Side-chain replacements in a nanobody against a Cystobacter FHA domain

The binder covers a largely hydrophobic surface of strands and adjoining loops on its target, an FHA domain-containing protein from Cystobacter. It is a 114-residue nanobody, numbered sequentially rather than by an antibody scheme.

Target sequence: MGFSVVFIRSEPGFGGDTPMPLGTKTQVPAGVTVFLGRSTDAQIHMPDGTVARLHALLAVMPDKLRLLVVDLGSTNGIHAGGEQRQVTLLASGEEFRIANRYWFRVVLD

Starting binder sequence: QVQLVESGGGLVQAGGSLRLSCAASGSTSGIVLMGWYRQAPGKQRELVAAIVIGGGIIYADSVKGRFTLSRDNAKNTVYLQMNSLKPEDTAVYYCNVKRLQGYWGQGTQVTVSS

All structures here are computed, and effects on binding are predicted from them rather than measured. Each variant is made from, and compared with, the best design so far, called the incumbent.

The first variant, K98S, replaces a CDR3 lysine that rests against target Val70 and Val87. Incorporating K98S is predicted to reduce affinity sharply. No reliable pose emerges, possibly because serine cannot span the valines as lysine's long aliphatic stem does. The starting design stays.

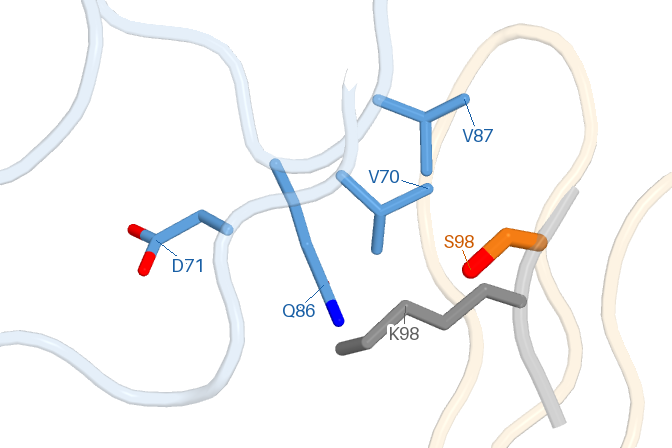
K98S near target Val70, Asp71, Gln86 and Val87, with the old side chain gray, the new one orange and target residues blue. Only one of the repeated predictions is pictured each time, with dashes for its possible hydrogen bonds; the text follows the consensus of the predictions, so the two can differ.

V52A and K98L together alter the binder's CDR2 valine, which touches target Leu57, and the same lysine. The pair is flagged for a possible large affinity loss and dropped. The binder has no convincing placement. Alanine offers less packing surface, and leucine lacks lysine's reach and charge, but the effects cannot be separated.

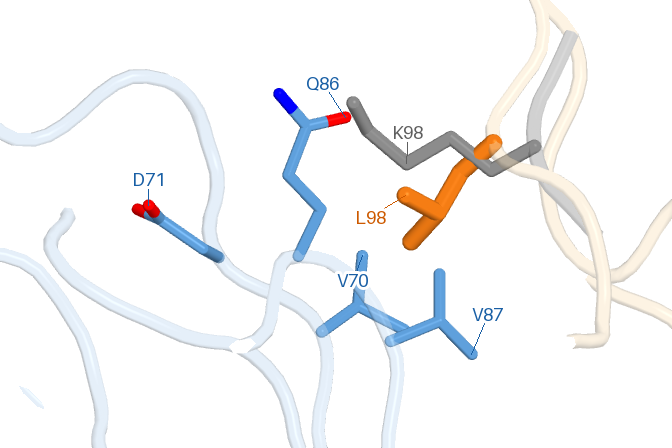
K98L, laid onto the earlier design's pose, near target Val70, Asp71, Gln86 and Val87.

G56D and G102L add side chains to two binder glycines, the first grazing target Thr33 and the second making no lasting contact. The change seems to hurt predicted binding and is not kept. Without a dependable pose, no contact explains the loss.

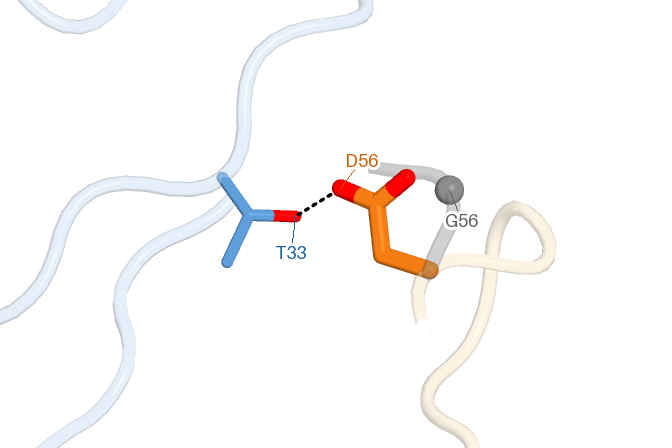
G56D beside target Thr33.

The next variant combines I53S, at a CDR2 isoleucine lying against target Met61 and Pro62, with G102D, at the uninvolved CDR3 glycine. Applied to this binder, the pair yields a much looser predicted binder and is discarded. The pose is uncertain. Serine would give up hydrophobic packing, although the aspartate could also be responsible.

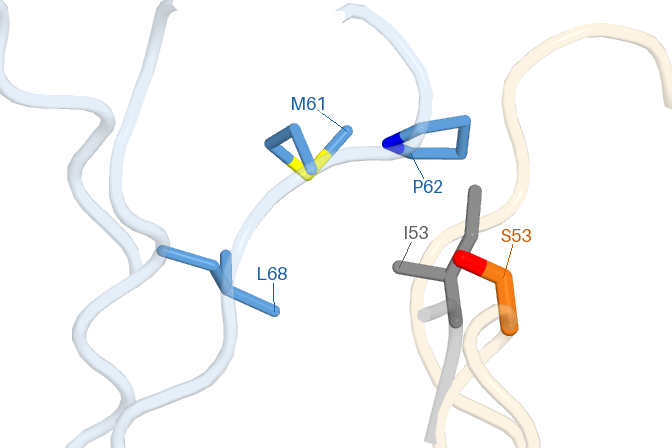
I53S near target Met61, Pro62 and Leu68.

G102S alone gives that CDR3 glycine, which has no regular partner, a small polar side chain. By the model's reckoning, this variant is a stronger binder, and it becomes the incumbent. Binder Ser102 hydrogen-bonds to target Gln86, an added contact that probably accounts for the gain.

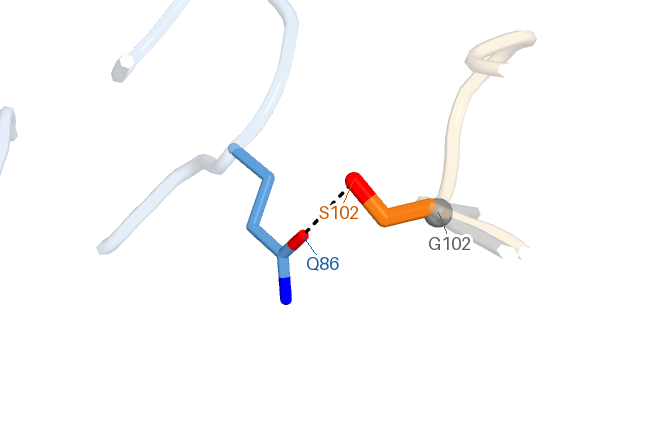
G102S beside target Gln86.

G54H replaces a CDR2 glycine whose backbone hydrogen-bonds to that of target Gly31. Incorporating G54H is expected to boost affinity, and it is carried forward. The histidine lies against target Gly31 and Ala59 and hydrogen-bonds to target Thr33, while binder Val32 gains contact with target Met61. These additions apparently outweigh the former backbone bond.

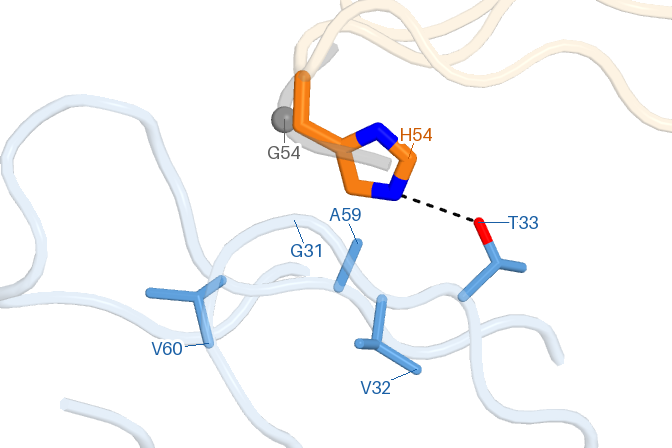
G54H near target Gly31, Val32, Thr33, Ala59 and Val60.

H54N exchanges that histidine, with its contacts to target Gly31, Thr33 and Ala59, while G56T replaces a glycine now without a steady partner. The flag here is a possible affinity gain, and both replacements enter the incumbent. Binder Asn54 keeps the bond to target Thr33, and binder Thr56 both bonds to and packs against it. The histidine's packing disappears, as does contact between binder Ile58 and target Thr33. A second polar partner for that threonine may compensate, though neither replacement can be credited alone.

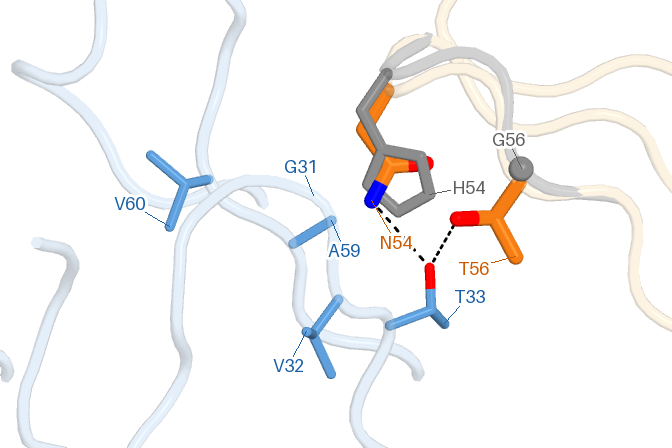
H54N and G56T near target Gly31, Val32, Thr33, Ala59 and Val60.

Q101E puts a negative charge on a CDR3 residue that only brushes target Gln86. The change seems to do essentially nothing to predicted binding, so the incumbent stays. The glutamate finds no consistent partner, suggesting that this position contributes little.

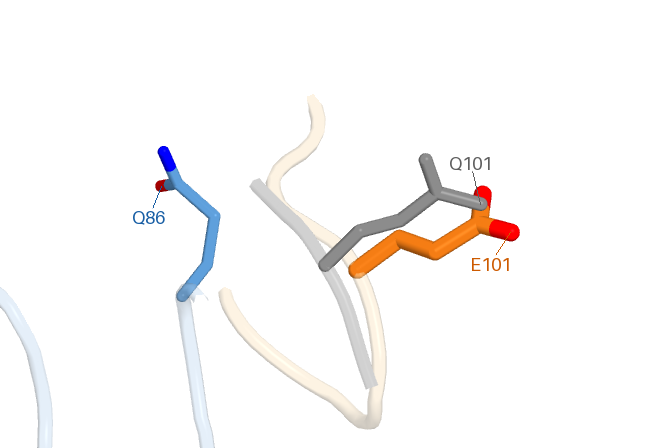
Q101E near target Gln86.

V52Y and S102Q enlarge the binder's valine on target Leu57 and its serine bonded to target Gln86. Together they yield a far looser binder in the prediction and are set aside. No trustworthy pose is found. Tyrosine may be too bulky for the valine's place, but this variant cannot apportion the loss.

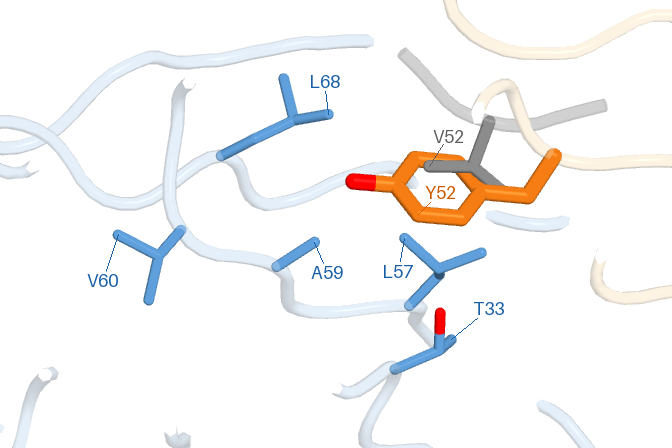
V52Y near target Thr33, Leu57, Ala59, Val60 and Leu68.

N54D and K98R change the binder's asparagine bonded to target Thr33 and its lysine on target Val70 and Val87. By the model's reckoning, the variant binds much more weakly than the incumbent, which is retained. The placement is again unresolved. Aspartate lacks asparagine's hydrogen-bond donor, and arginine ends in a broader group than lysine; either could matter.

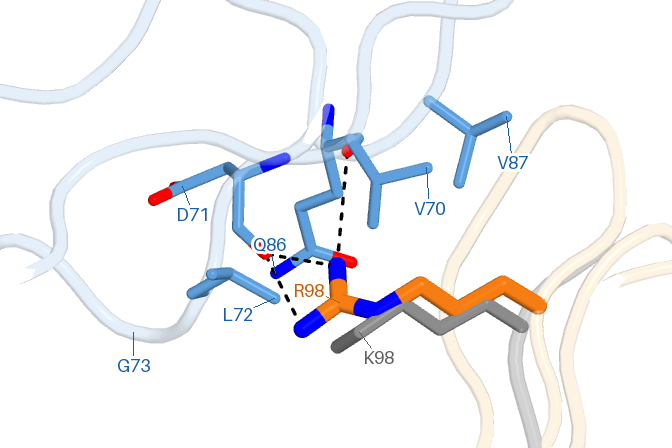
K98R near target Val70, Asp71, Leu72, Gly73, Gln86 and Val87.

L33F replaces a CDR1 leucine that only skims target Leu57, Val70 and Leu72, and S102Q again lengthens the serine bonded to target Gln86. Incorporating both is predicted to boost affinity, and this variant becomes the incumbent. Binder Phe33 settles against target Leu72, while binder Gln102 keeps the bond to target Gln86 and adds packing. Either may help, and the tolerance of glutamine here points to V52Y as the earlier problem.

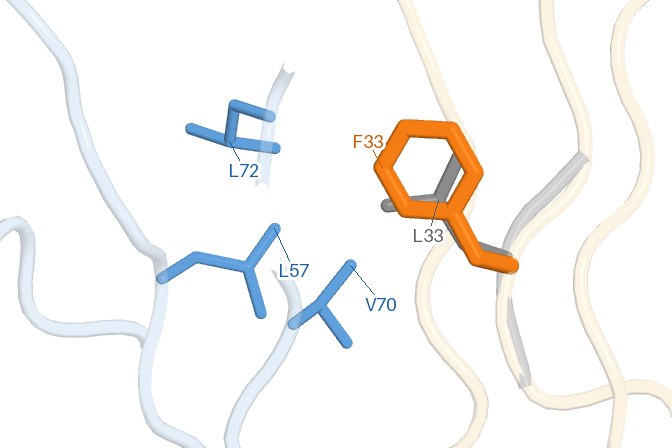
L33F near target Leu57, Val70 and Leu72.

N54G removes a binder side chain from a position that, in the incumbent, touches target Ala59 and hydrogen-bonds to target Thr33 and the backbone of target Val32. It is flagged for a possible large affinity loss and is not adopted. The glycine holds no steady contact, which suggests that asparagine anchors this part of CDR2.

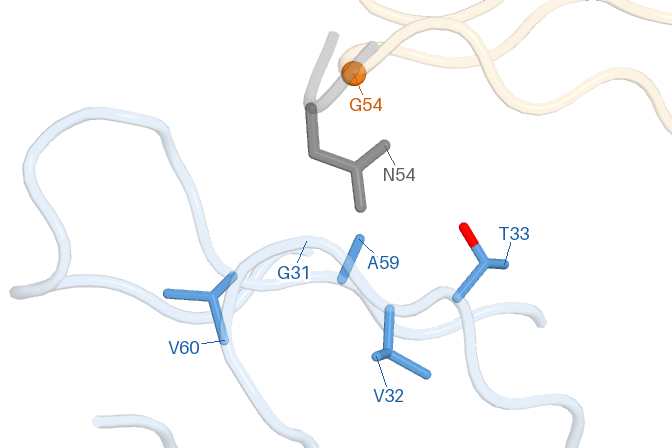
N54G near target Gly31, Val32, Thr33, Ala59 and Val60.

Q102L substitutes a nonpolar side chain for the binder glutamine that bonds to and leans on target Gln86. The change seems to hurt modelled binding badly, and glutamine stays. Leucine hardly reaches target Gln86, and binder Val32 loses contact with target Val87. The position appears to need a hydrogen-bonding group, which serine and glutamine both supply.

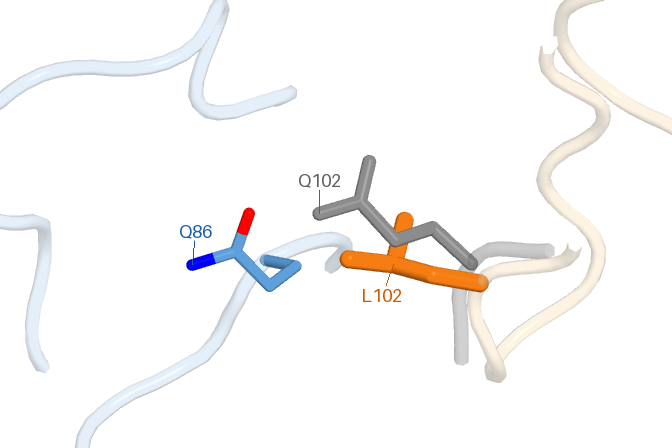
Q102L beside target Gln86.

R99M removes the charge of a CDR3 arginine in marginal contact with target Val87. Applied to this binder, it yields a looser predicted binder and is dropped. Methionine's contact is equally marginal, so local packing does not explain the result, although binder Asn54 loses its bond to the target Val32 backbone.

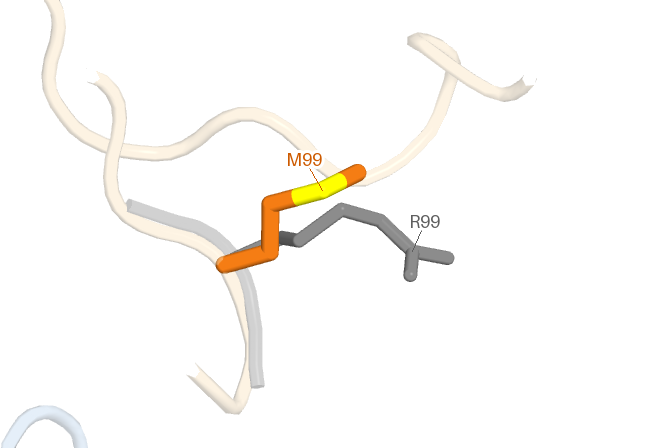
R99M, with no target residue close enough to be drawn.

K98H places a ring where the binder's lysine lies across target Val70 and Val87. By the model's reckoning, this variant is a far weaker binder, leaving the incumbent in place. It has no well-defined pose. Histidine is shorter, stiffer and mostly uncharged, so lysine's flexible reach, its charge or both may be needed.

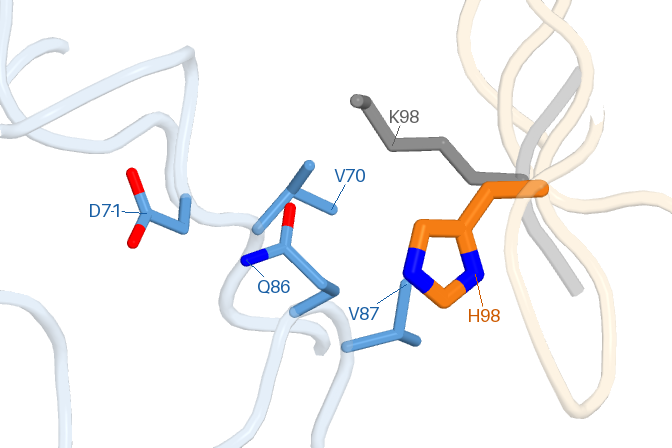
K98H, laid onto the earlier design's pose, near target Val70, Asp71, Gln86 and Val87.

T56S trims the binder threonine bonded to target Thr33, and K98R again replaces the lysine on the two target valines. Incorporating the pair is expected to reduce affinity greatly, and neither is kept. The binder shifts: its Arg98 meets target Phe35 and bonds to target Gln43, its Ser56 only grazes target Val87, and its Asn54 loses the bond to the target Val32 backbone. The new contacts apparently cannot make up for the original arrangement.

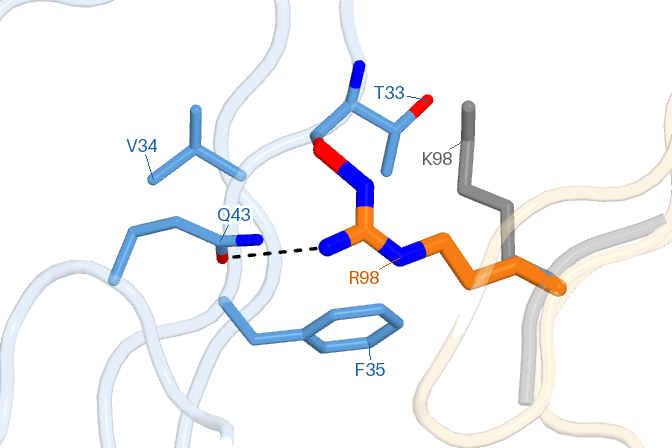
K98R near target Thr33, Val34, Phe35 and Gln43, with the old binder laid onto the new pose.

V52Y and T56H introduce rings at the binder's valine on target Leu57 and its threonine bonded to target Thr33. The flag is a possible large affinity loss, and the incumbent stands. Both new residues bond to target Thr33, and the tyrosine packs against it and target Leu57. However, binder Asn54 loses its bond to the target Val32 backbone, perhaps because the rings crowd the loop.

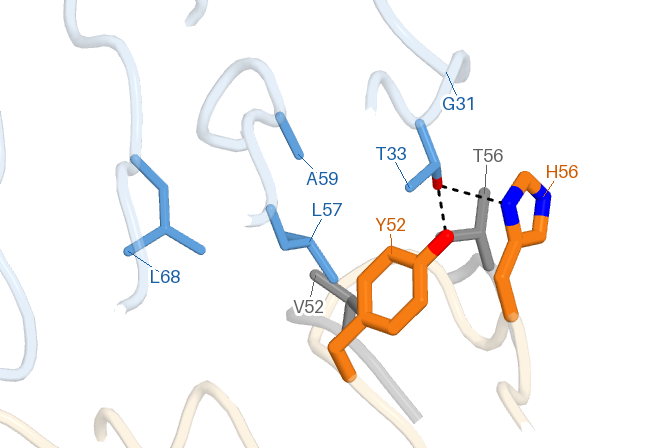
V52Y and T56H near target Gly31, Thr33, Leu57, Ala59 and Leu68.

F33Y adds a hydroxyl to the binder's ring on target Leu72, and R99G removes the arginine side chain that brushes target Val87. The change seems to hurt predicted binding severely and is rejected. The tyrosine touches target Val70 and Leu72, the glycine still grazes target Val87, and binder Lys98 gains a bond to the target Asp71 backbone. Yet binder Ile53 leaves target Pro62, and binder Asn54 loses both hydrogen bonds. These CDR2 losses probably dominate, whichever replacement causes them.

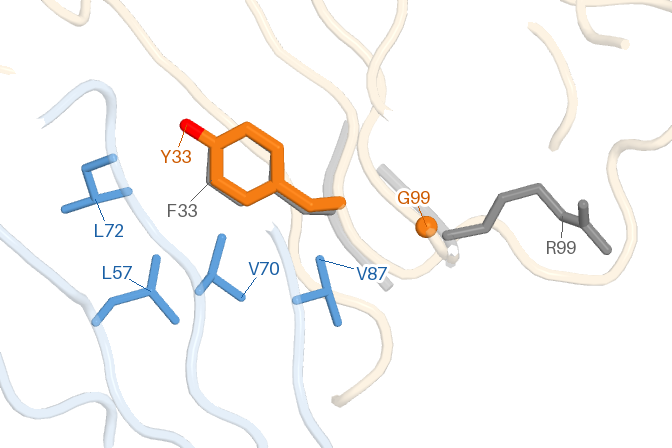
F33Y and R99G near target Leu57, Val70, Leu72 and Val87.

The best design overall carries L33F, G54N, G56T and G102Q. It is predicted to bind far better than the starting nanobody, with a confidently modelled interface.

Final binder sequence: QVQLVESGGGLVQAGGSLRLSCAASGSTSGIVFMGWYRQAPGKQRELVAAIVINGTIIYADSVKGRFTLSRDNAKNTVYLQMNSLKPEDTAVYYCNVKRLQQYWGQGTQVTVSS

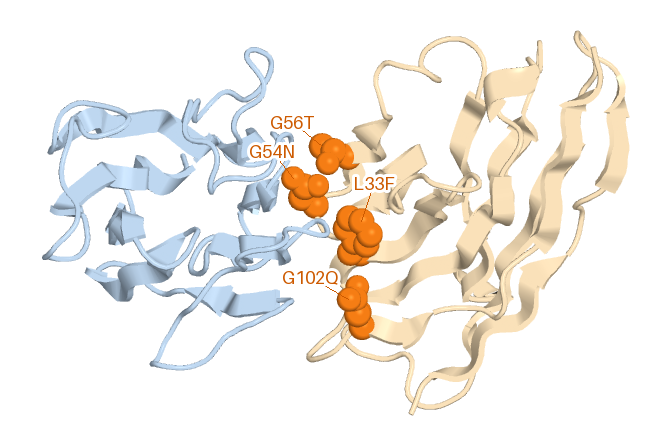
The final complex, with the target pale blue, the binder pale orange and side chains that differ from the start as orange spheres.

For this target, the predictions favor a hydrophobic center with neutral hydrogen-bonding groups at its edges. Binder Phe33, Tyr37 and Leu47 gather on target Leu72, with the tyrosine also bonding to its backbone. Binder Val32 covers target Met61, Leu68 and Val87. Binder Val52 meets target Leu57, binder Ile53 meets target Met61 and Pro62, and binder Ile58 meets target Thr33 and Phe35. Across target Val70 and Val87, binder Lys98 is preferred to every alternative tried. At the edges, the predictions favor binder Asn54 and Thr56 around target Thr33, and binder glutamine or serine at position 102 facing target Gln86.

They argue against replacing binder Lys98 or Arg99, returning position 54 to glycine, or putting leucine at position 102. Resizing binder Val52 and making binder Ile53 polar also look unfavorable, though both are seen only in paired replacements. Extra contacts appear to be a poor trade when they come at the cost of the hydrogen bonds made by binder Asn54.